Side-chain substitutions in a minibinder against a DUF2922 protein

A phenylalanine in a loop was the only aromatic residue at the binding site of the target, a DUF2922 domain-containing protein from Eubacteriales. Around it lay aliphatic side chains from the strands and one face of a helix.

The target sequence was: MATKEMLELVFTNQMGREVVLRVKDPKADLTPAQVAAAMDTIIASNVFTTTGGDLVNKKDVRLVSSSVTDLWNP

The starting minibinder, 82 residues long, was: SIEEQLLRGFSPEVIIAIVEKTFEILIQNLFFKSLEALAKGLRMLIRVLDAIAGKVSKKSRKEWEKLKKRIEKELKKVEAAQ

This is the structural model for those sequences.
Amino acid sequence: MATKEMLELVFTNQMGREVVLRVKDPKADLTPAQVAAAMDTIIASNVFTTTGGDLVNKKDVRLVSSSVTDLWNP
Amino acid sequence: SIEEQLLRGFSPEVIIAIVEKTFEILIQNLFFKSLEALAKGLRMLIRVLDAIAGKVSKKSRKEWEKLKKRIEKELKKVEAAQ
């Protein structure tokens, strides 16, 4: 039985479109405020490009969990 | 500046954690503008770490050094690829 967690960081770009950045295996000890500060740092870095321009605003943070249970292991 | 924003809001130890998370995001997502843009982003993270260097406690010094060295290693790889 395995559980995988992924942090999804949702931004908007200059055209107002959503852009999602993903982080595997987030250290679950960061507070929402600390995650928001990392997102502000990403915006300031201006590293990423999208078809709608630069990342300009934060929109959402999601923790996505999935699990896989193997019912039969040949 | 981002350095000043972070220092207003967080202790040096928390800033280390924020920088580490930001670094992980930068290297795990492949949609960067260019290798030069990625290098500039990595240099920005080093600047943030250097801005807090005098405020980092003895307990956190080793973690600060380890993170800075990780970022510098990636920066050298990116610079070499240019």
């Amino acid at each position: 039985m395995a559980t995988k967690e992924m942090l999804e960081l949702v931004f908007t770009n200059q055209m107002g479109r959503e852009v999602v950045l993903r982080v595997k295996d987030p250290k679950a000890d960061l507070t929402p405020a600390q995650v928001a500060a990392a997102m502000d740092t990403i915006i300031a870095s201006n590293v990423f490009t999208t078809t709608g321009g630069d990342l300009v605003n934060k929109k959402d943070v999601r923790l996505v969990s999935s699990s896989v249970t193997d019912l039969w292991n040949p | 500046s981002i350095e000043e924003q972070l220092l207003r809001g967080f202790s040096p130890e928390v800033i280390i954690a924020i920088v580490e998370k930001t670094f992980e995001i930068l290297i795990q997502n492949l949609f960067f503008k260019s290798l030069e843009a990625l290098a500039k982003g990595l240099r920005m993270l080093i600047r943030v770490l250097d801005a807090i260097a005098g405020k980092v406690s003895k307990k956190s010094r080793k973690e600060w050094e380890k993170l800075k060295k990780r970022i510098e290693k990636e920066l050298k790889k990116v610079e070499a690829a240019q």

All structures and outcomes here were computed, and none was confirmed by experiment. Each candidate was made from the best design so far and compared with it, and its substitutions were carried forward only if it was favored. Substitutions always refer to the binder.

The first candidate, p.Ile2Leu, was disfavored by the calculation. In the binder's first helix, Ile2 had rested against target Thr41, which leucine only grazed. Since the two side chains are isomers, the difference probably came from where they branch.

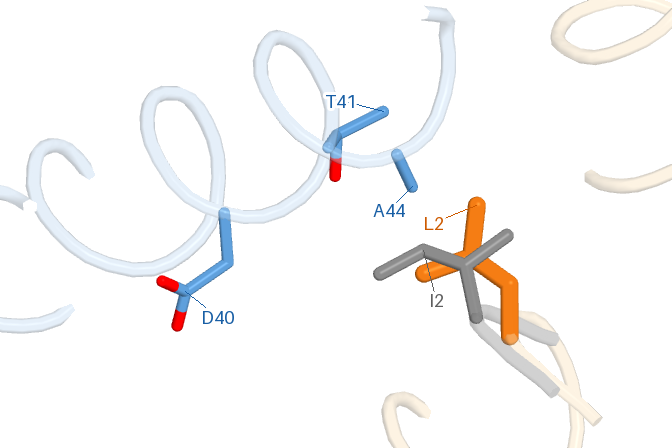
The p.Ile2Leu substitution beside target Asp40, Thr41 and Ala44, with the old side chain gray, the new one orange and target residues blue. Dashes in these pictures mark polar contacts in a single prediction; only those that persist from model to model count as bonds in the text.

The calculation strongly disfavored the pair p.Thr22Tyr and p.Asn29Val. Binder Thr22, in the second helix, had touched target Thr41, while Asn29, in the following loop, had met target Leu21 and Phe48 and hydrogen-bonded to the Arg22 backbone. The candidate could not be placed reliably on the target. Crowding by tyrosine was plausible, but could not be separated from the loss of asparagine.

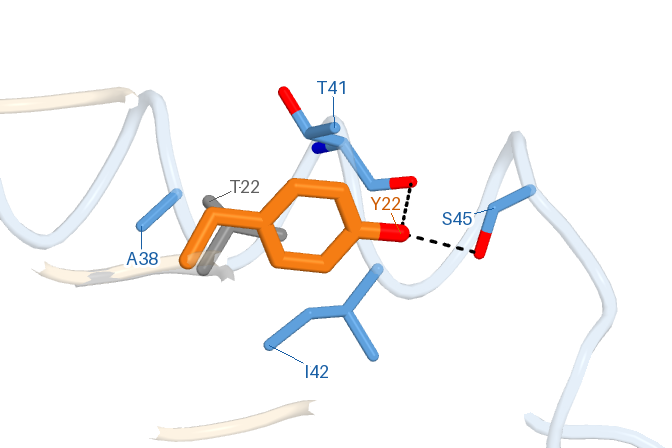
The p.Thr22Tyr substitution with target Ala38, Thr41, Ile42 and Ser45.

Next came p.Val14Glu, which was favored and carried forward. Valine, in the second helix, had simply leaned on target Gln34, whereas glutamate formed a hydrogen bond with it. A carboxylate can accept a hydrogen bond from a glutamine amide, so the gain may have come from giving a polar residue a polar neighbor.

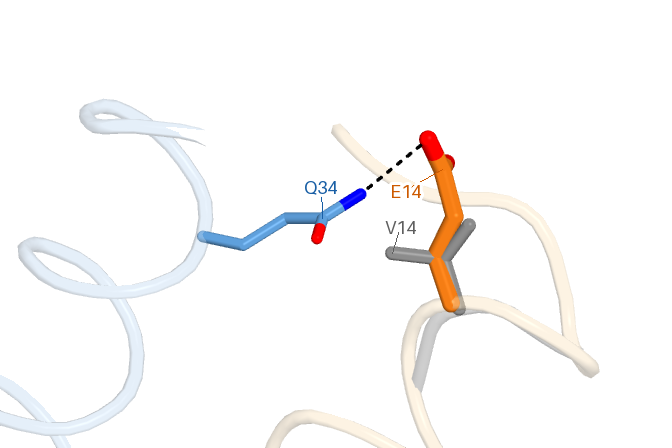
The p.Val14Glu substitution beside target Gln34.

One helical turn along, p.Ile18Thr made no appreciable difference. Isoleucine had covered target Gln34, Ala37 and Ala38, and threonine kept the alanines. Binder Glu14 shifted to a backbone hydrogen bond with Gln34. A smaller branched side chain apparently sufficed over this part of the target helix, but Ile18 was retained.

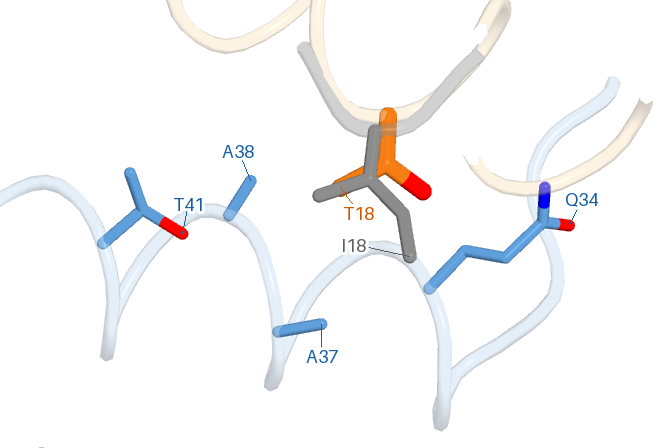
The p.Ile18Thr substitution against target Gln34, Ala37, Ala38 and Thr41.

The calculation was indifferent to p.Phe10Asp. From the loop between the binder's first two helices, the ring had lain on target Ala33, Gln34 and Ala37, while aspartate found no lasting partner. Binder Thr22 and Leu26 picked up target Ile42, so either the ring contributed little or adjustments elsewhere made up for it.

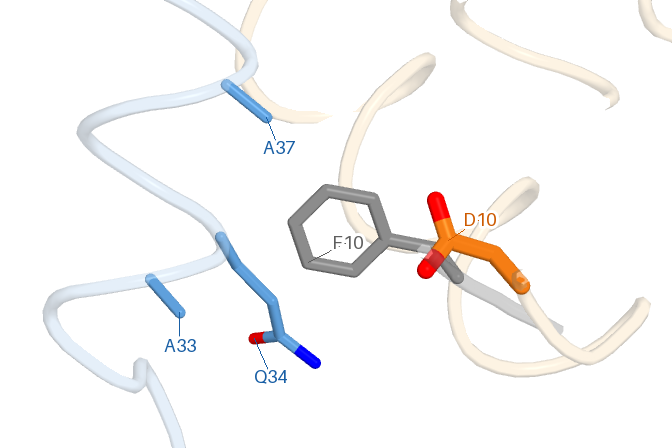
The p.Phe10Asp substitution with target Ala33, Gln34 and Ala37.

In the third helix, p.Met44Val was disfavored. The long, flexible methionine had reached target Thr41, Ala44 and Ser45, and valine kept no consistent contact with the target. The position seemed to require reach as well as hydrophobicity.

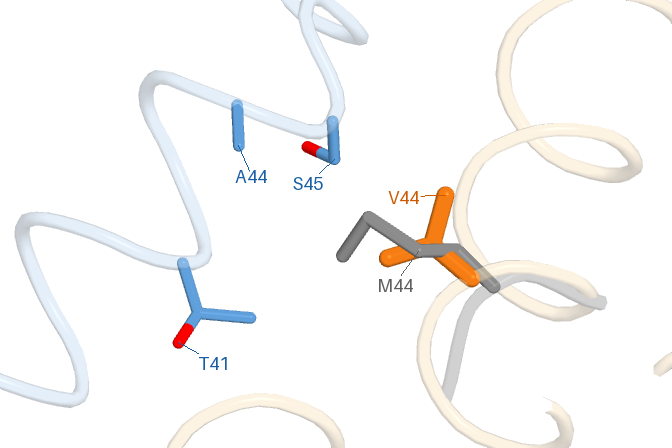
The p.Met44Val substitution opposite target Thr41, Ala44 and Ser45.

The p.Asn29Ser candidate came out level with the best design so far. Serine still touched target Phe48, but gave up asparagine's contact with target Leu21 and its hydrogen bond to the Arg22 backbone. That bond appeared dispensable, at least when a small polar residue held the position.

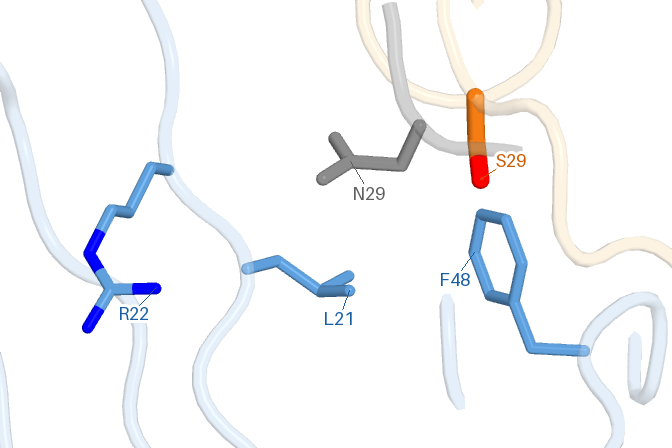
The p.Asn29Ser substitution among target Leu21, Arg22 and Phe48.

Together, p.Glu14Gln and p.Lys33Arg were neither favored nor disfavored. Binder Gln14 only brushed target Gln34, without glutamate's hydrogen bond. In the binder loop, Arg33 preserved lysine's hydrogen bond to target Asn46, backbone pairing with Val47 and salt bridge to Asp54, although it no longer lay against Val47 and Phe48. Keeping the positive charge probably sustained this network, though opposing effects of the two substitutions could not be excluded.

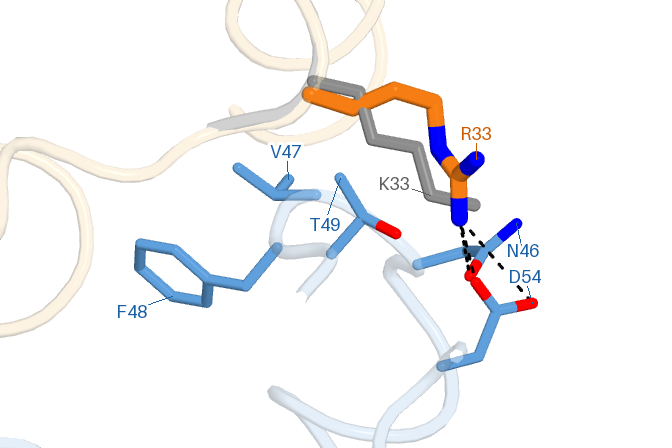
The p.Lys33Arg substitution with target Asn46, Val47, Phe48, Thr49 and Asp54.

The adjacent loop substitutions p.Leu30Gly and p.Phe31Asn were favored, and both were carried forward. Neither leucine nor glycine at binder position 30 consistently touched the target. Asn31 kept phenylalanine's backbone pairing with target Thr49 and added a side-chain hydrogen bond to that residue's backbone, while binder Thr22 and Leu26 gained contact with target Ile42. The new bond may have helped, as may glycine's conformational freedom, but neither substitution was tested alone.

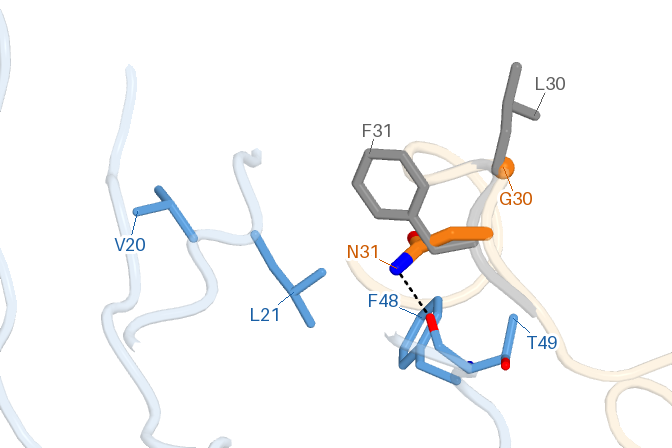
The p.Phe31Asn and p.Leu30Gly substitutions near target Val20, Leu21, Phe48 and Thr49.

With p.Asn31Glu, the outcome was essentially unchanged. Glutamate maintained the backbone pairing with target Thr49 but lacked the side-chain bond, and binder Phe32 and Leu38 gained contacts with target Phe48 and Val47, respectively. This suggested that the main chain mattered more here than asparagine's amide.

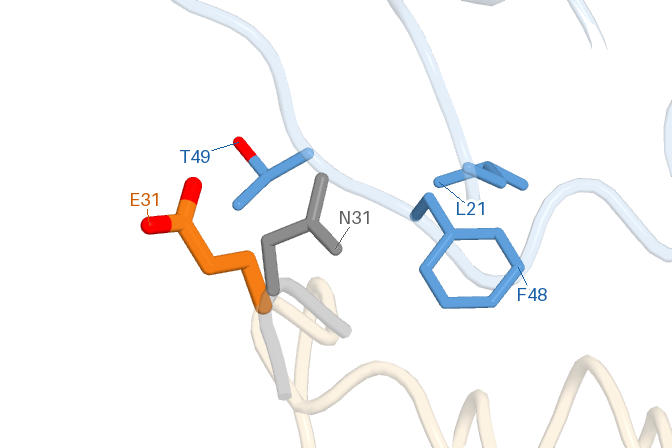
The p.Asn31Glu substitution near target Leu21, Phe48 and Thr49.

At the same position, p.Asn31Asp was strongly disfavored. The hydrogen bonds to target Thr49 disappeared, aspartate made no stable contact, and the binder sat differently on the target. Charge alone could not explain this, since glutamate had been tolerated. Aspartate holds its charge closer to the main chain, where it may have disturbed the backbone pairing.

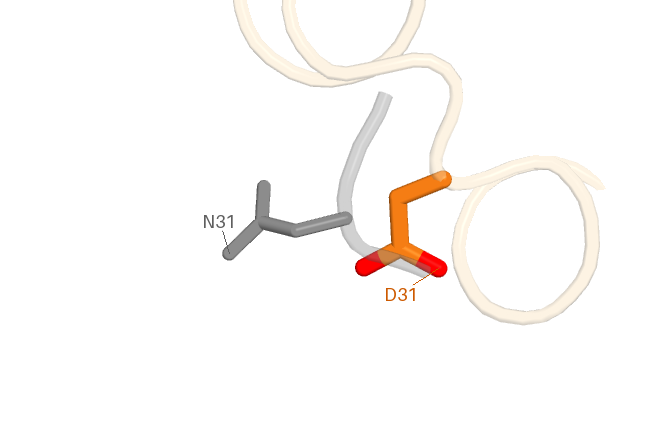
The p.Asn31Asp substitution, with the earlier binder superimposed on the new pose.

Combining p.Ile18Met with p.Lys33Val gave a heavily disfavored candidate. Binder Met18 kept target Gln34 and Ala37 but lost Ala38. Binder Val33 touched target Val47 and Phe48, but the Asp54 salt bridge, Asn46 hydrogen bond and Val47 backbone pairing were gone. Losing that polar network was a likely cause, although methionine may have shared the blame.

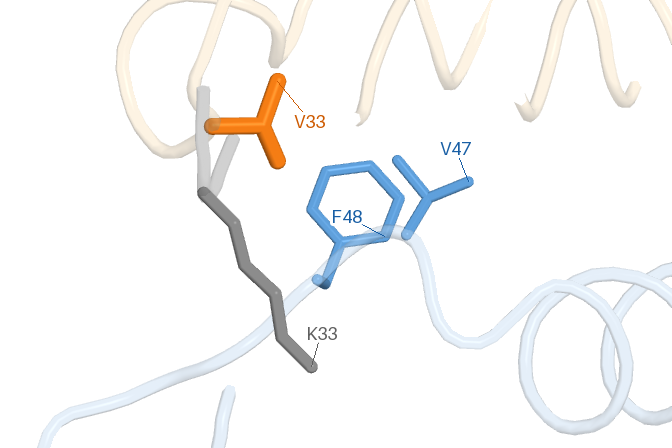
The p.Lys33Val substitution beside target Val47 and Phe48, with the earlier binder superimposed on the new pose.

The calculation disfavored p.Glu24Leu, in the second helix. Glutamate had only skimmed target Val23, and leucine did no more at target Asp25. Elsewhere, binder Thr22 and Leu26 lost target Ile42, and binder Gln28 lost Val23. The helix may have shifted, but the contacts at position 24 itself did not explain the result.

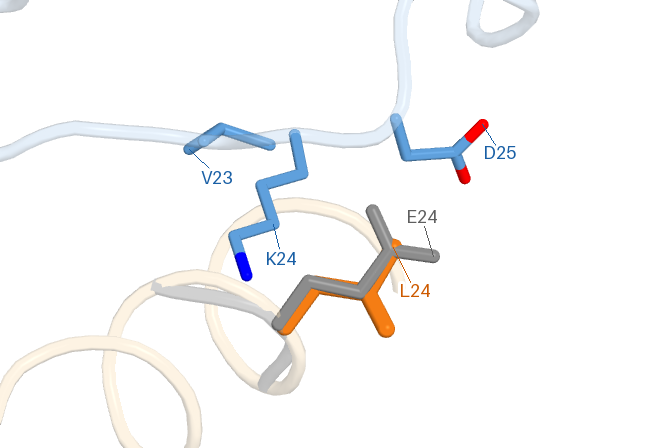
The p.Glu24Leu substitution beside target Val23, Lys24 and Asp25.

A candidate bearing p.Thr22Glu and p.Gln28Asp was disfavored by a wide margin. Binder Thr22 had sat against target Thr41 and Ile42, and Gln28 had touched target Val23 while hydrogen-bonding to the Lys24 backbone. No trustworthy arrangement of the complex emerged afterward. Placing carboxylates against largely nonpolar surface was probably costly, though the share of each substitution was unknown.

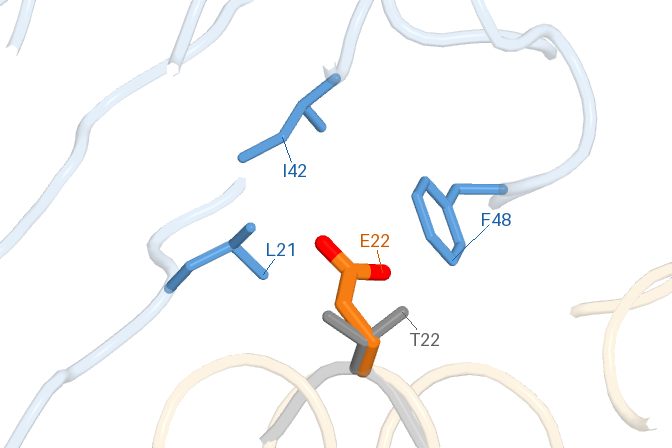
The p.Thr22Glu substitution with target Leu21, Ile42 and Phe48, the earlier binder overlaid on the new pose.

The single substitution p.Ile18Phe was strongly disfavored. The ring met the same target residues as isoleucine, Gln34, Ala37 and Ala38. However, binder Ile2 and Lys21 lost target Thr41 and Ala38, respectively, and binder Glu14 lost its hydrogen bond. The bulky ring may have propped the helices apart.

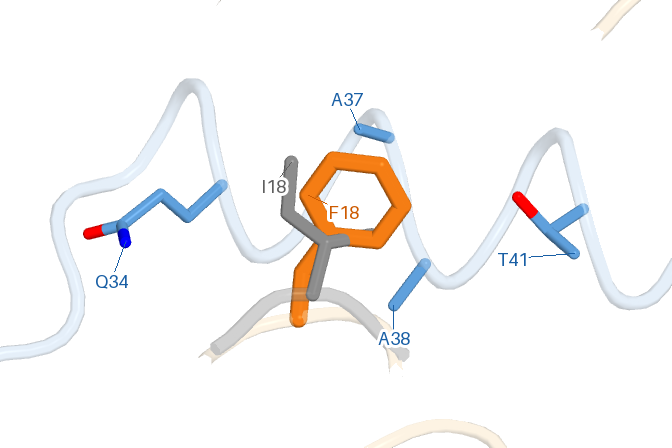
The p.Ile18Phe substitution against target Gln34, Ala37, Ala38 and Thr41.

Also in the second helix, p.Lys21Leu was favored by the calculation and carried forward. Lysine had touched target Leu30 and Ala38. Leucine kept both and added target Leu7, Val23 and Val35, a hydrophobic cluster between the strands and the helix. Filling it without burying a charge probably outweighed the side-chain hydrogen bonds that binder Glu14 and Asn31 lost.

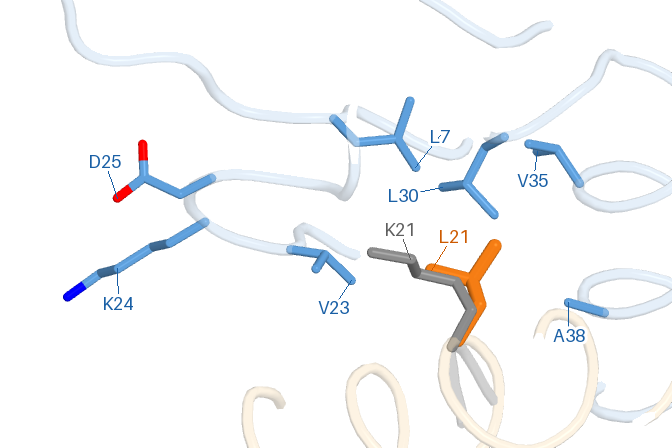
The p.Lys21Leu substitution among target Leu7, Val23, Leu30, Val35 and Ala38.

Tried in this new background, p.Phe10Asp again left matters about even. The ring's contacts with target Ala33 and Ala37 vanished and aspartate supplied none, while binder Glu14 regained its hydrogen bond to target Gln34. The repeated result suggested that Phe10 was peripheral.

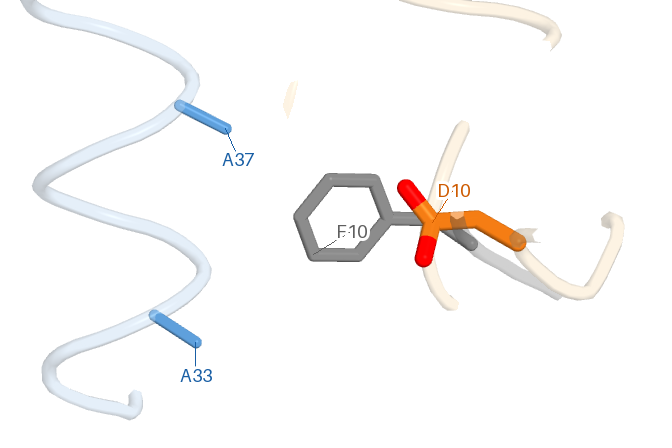
The p.Phe10Asp substitution beside target Ala33 and Ala37.

The calculation heavily disfavored p.Ile18Trp together with p.Met44Ile. Tryptophan left target Gln34, lay across Ala37, Ala38 and Thr41, and hydrogen-bonded to the Ala37 backbone. Binder Ile44 lost methionine's contact with Thr41. Excess bulk at position 18 and short reach at 44 both echoed earlier single substitutions, so both may have contributed.

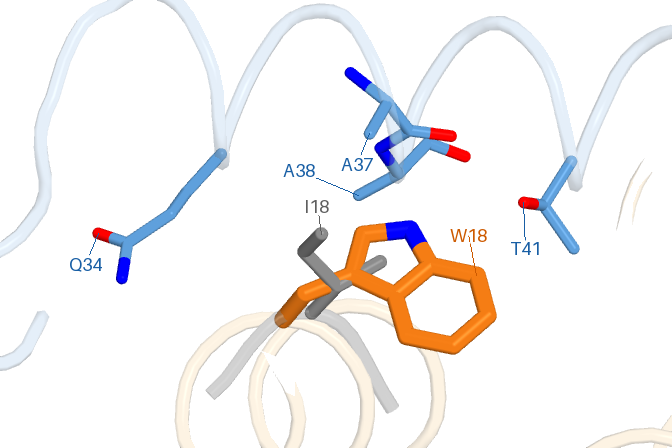
The p.Ile18Trp substitution against target Gln34, Ala37, Ala38 and Thr41.

The pair p.Leu6Val and p.Asn29Met was disfavored. In the first helix, Leu6 had hardly reached target Ala37 and Thr41. Valine settled on Ala37 and Asp40, but binder Ile2 lost Asp40 and Thr41. Binder Met29 kept target Leu21 and Phe48 without the Arg22 backbone bond. Since serine had shed that bond harmlessly, methionine's size or a displaced first helix seemed a likelier cause.

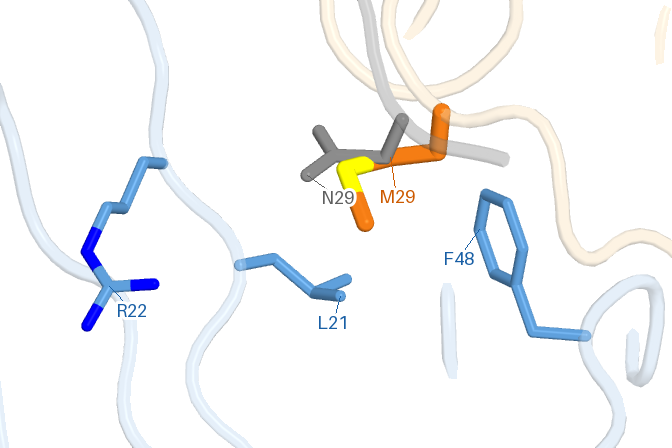
The p.Asn29Met substitution among target Leu21, Arg22 and Phe48.

The best design overall carried p.Val14Glu, p.Lys21Leu, p.Leu30Gly and p.Phe31Asn. It was strongly favored over the start, and its interface was predicted with confidence.

Its sequence was: SIEEQLLRGFSPEEIIAIVELTFEILIQNGNFKSLEALAKGLRMLIRVLDAIAGKVSKKSRKEWEKLKKRIEKELKKVEAAQ

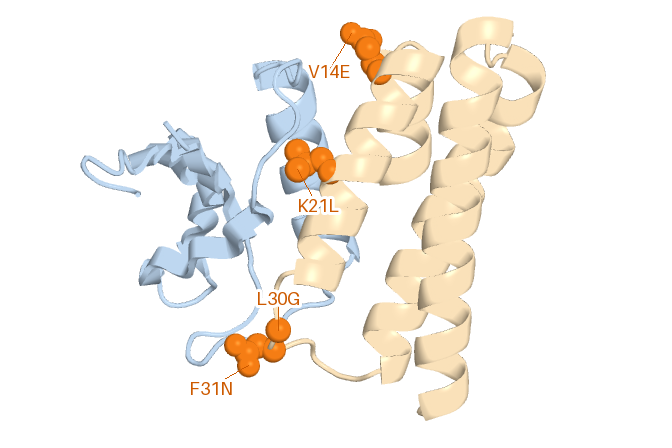
The final complex, with the target pale blue, the binder pale orange and side chains that differ from the start as orange spheres.

Taken together, the predictions favored a binder that laid aliphatic side chains on the target's hydrophobic surface. Binder Leu21 filled the cluster around target Leu7, Val23 and Val35, while binder Ile25 and Leu26, which were never varied, both met target Ile42 and Phe48. Along the target helix, the predictions preferred a compact isoleucine or threonine at binder position 18, isoleucine over leucine at 2, glutamate over valine at 14 and the long methionine at 44. Position 10 was permissive.

In the binder loop, the predictions favored backbone pairing from positions 31 and 33 to target Thr49 and Val47. Glycine at 30 with asparagine or glutamate at 31 suited this arrangement, as did a small polar residue at 29 and lysine or arginine at 33, facing target Asp54. The choices to avoid were an aromatic ring at binder position 18, leucine at 24, aspartate at 31 and a short branched residue at 44. On the weaker evidence of paired substitutions, the predictions also argued against bulk or negative charge at 22, aspartate at 28, a hydrophobic residue at 29 and loss of the positive charge at 33.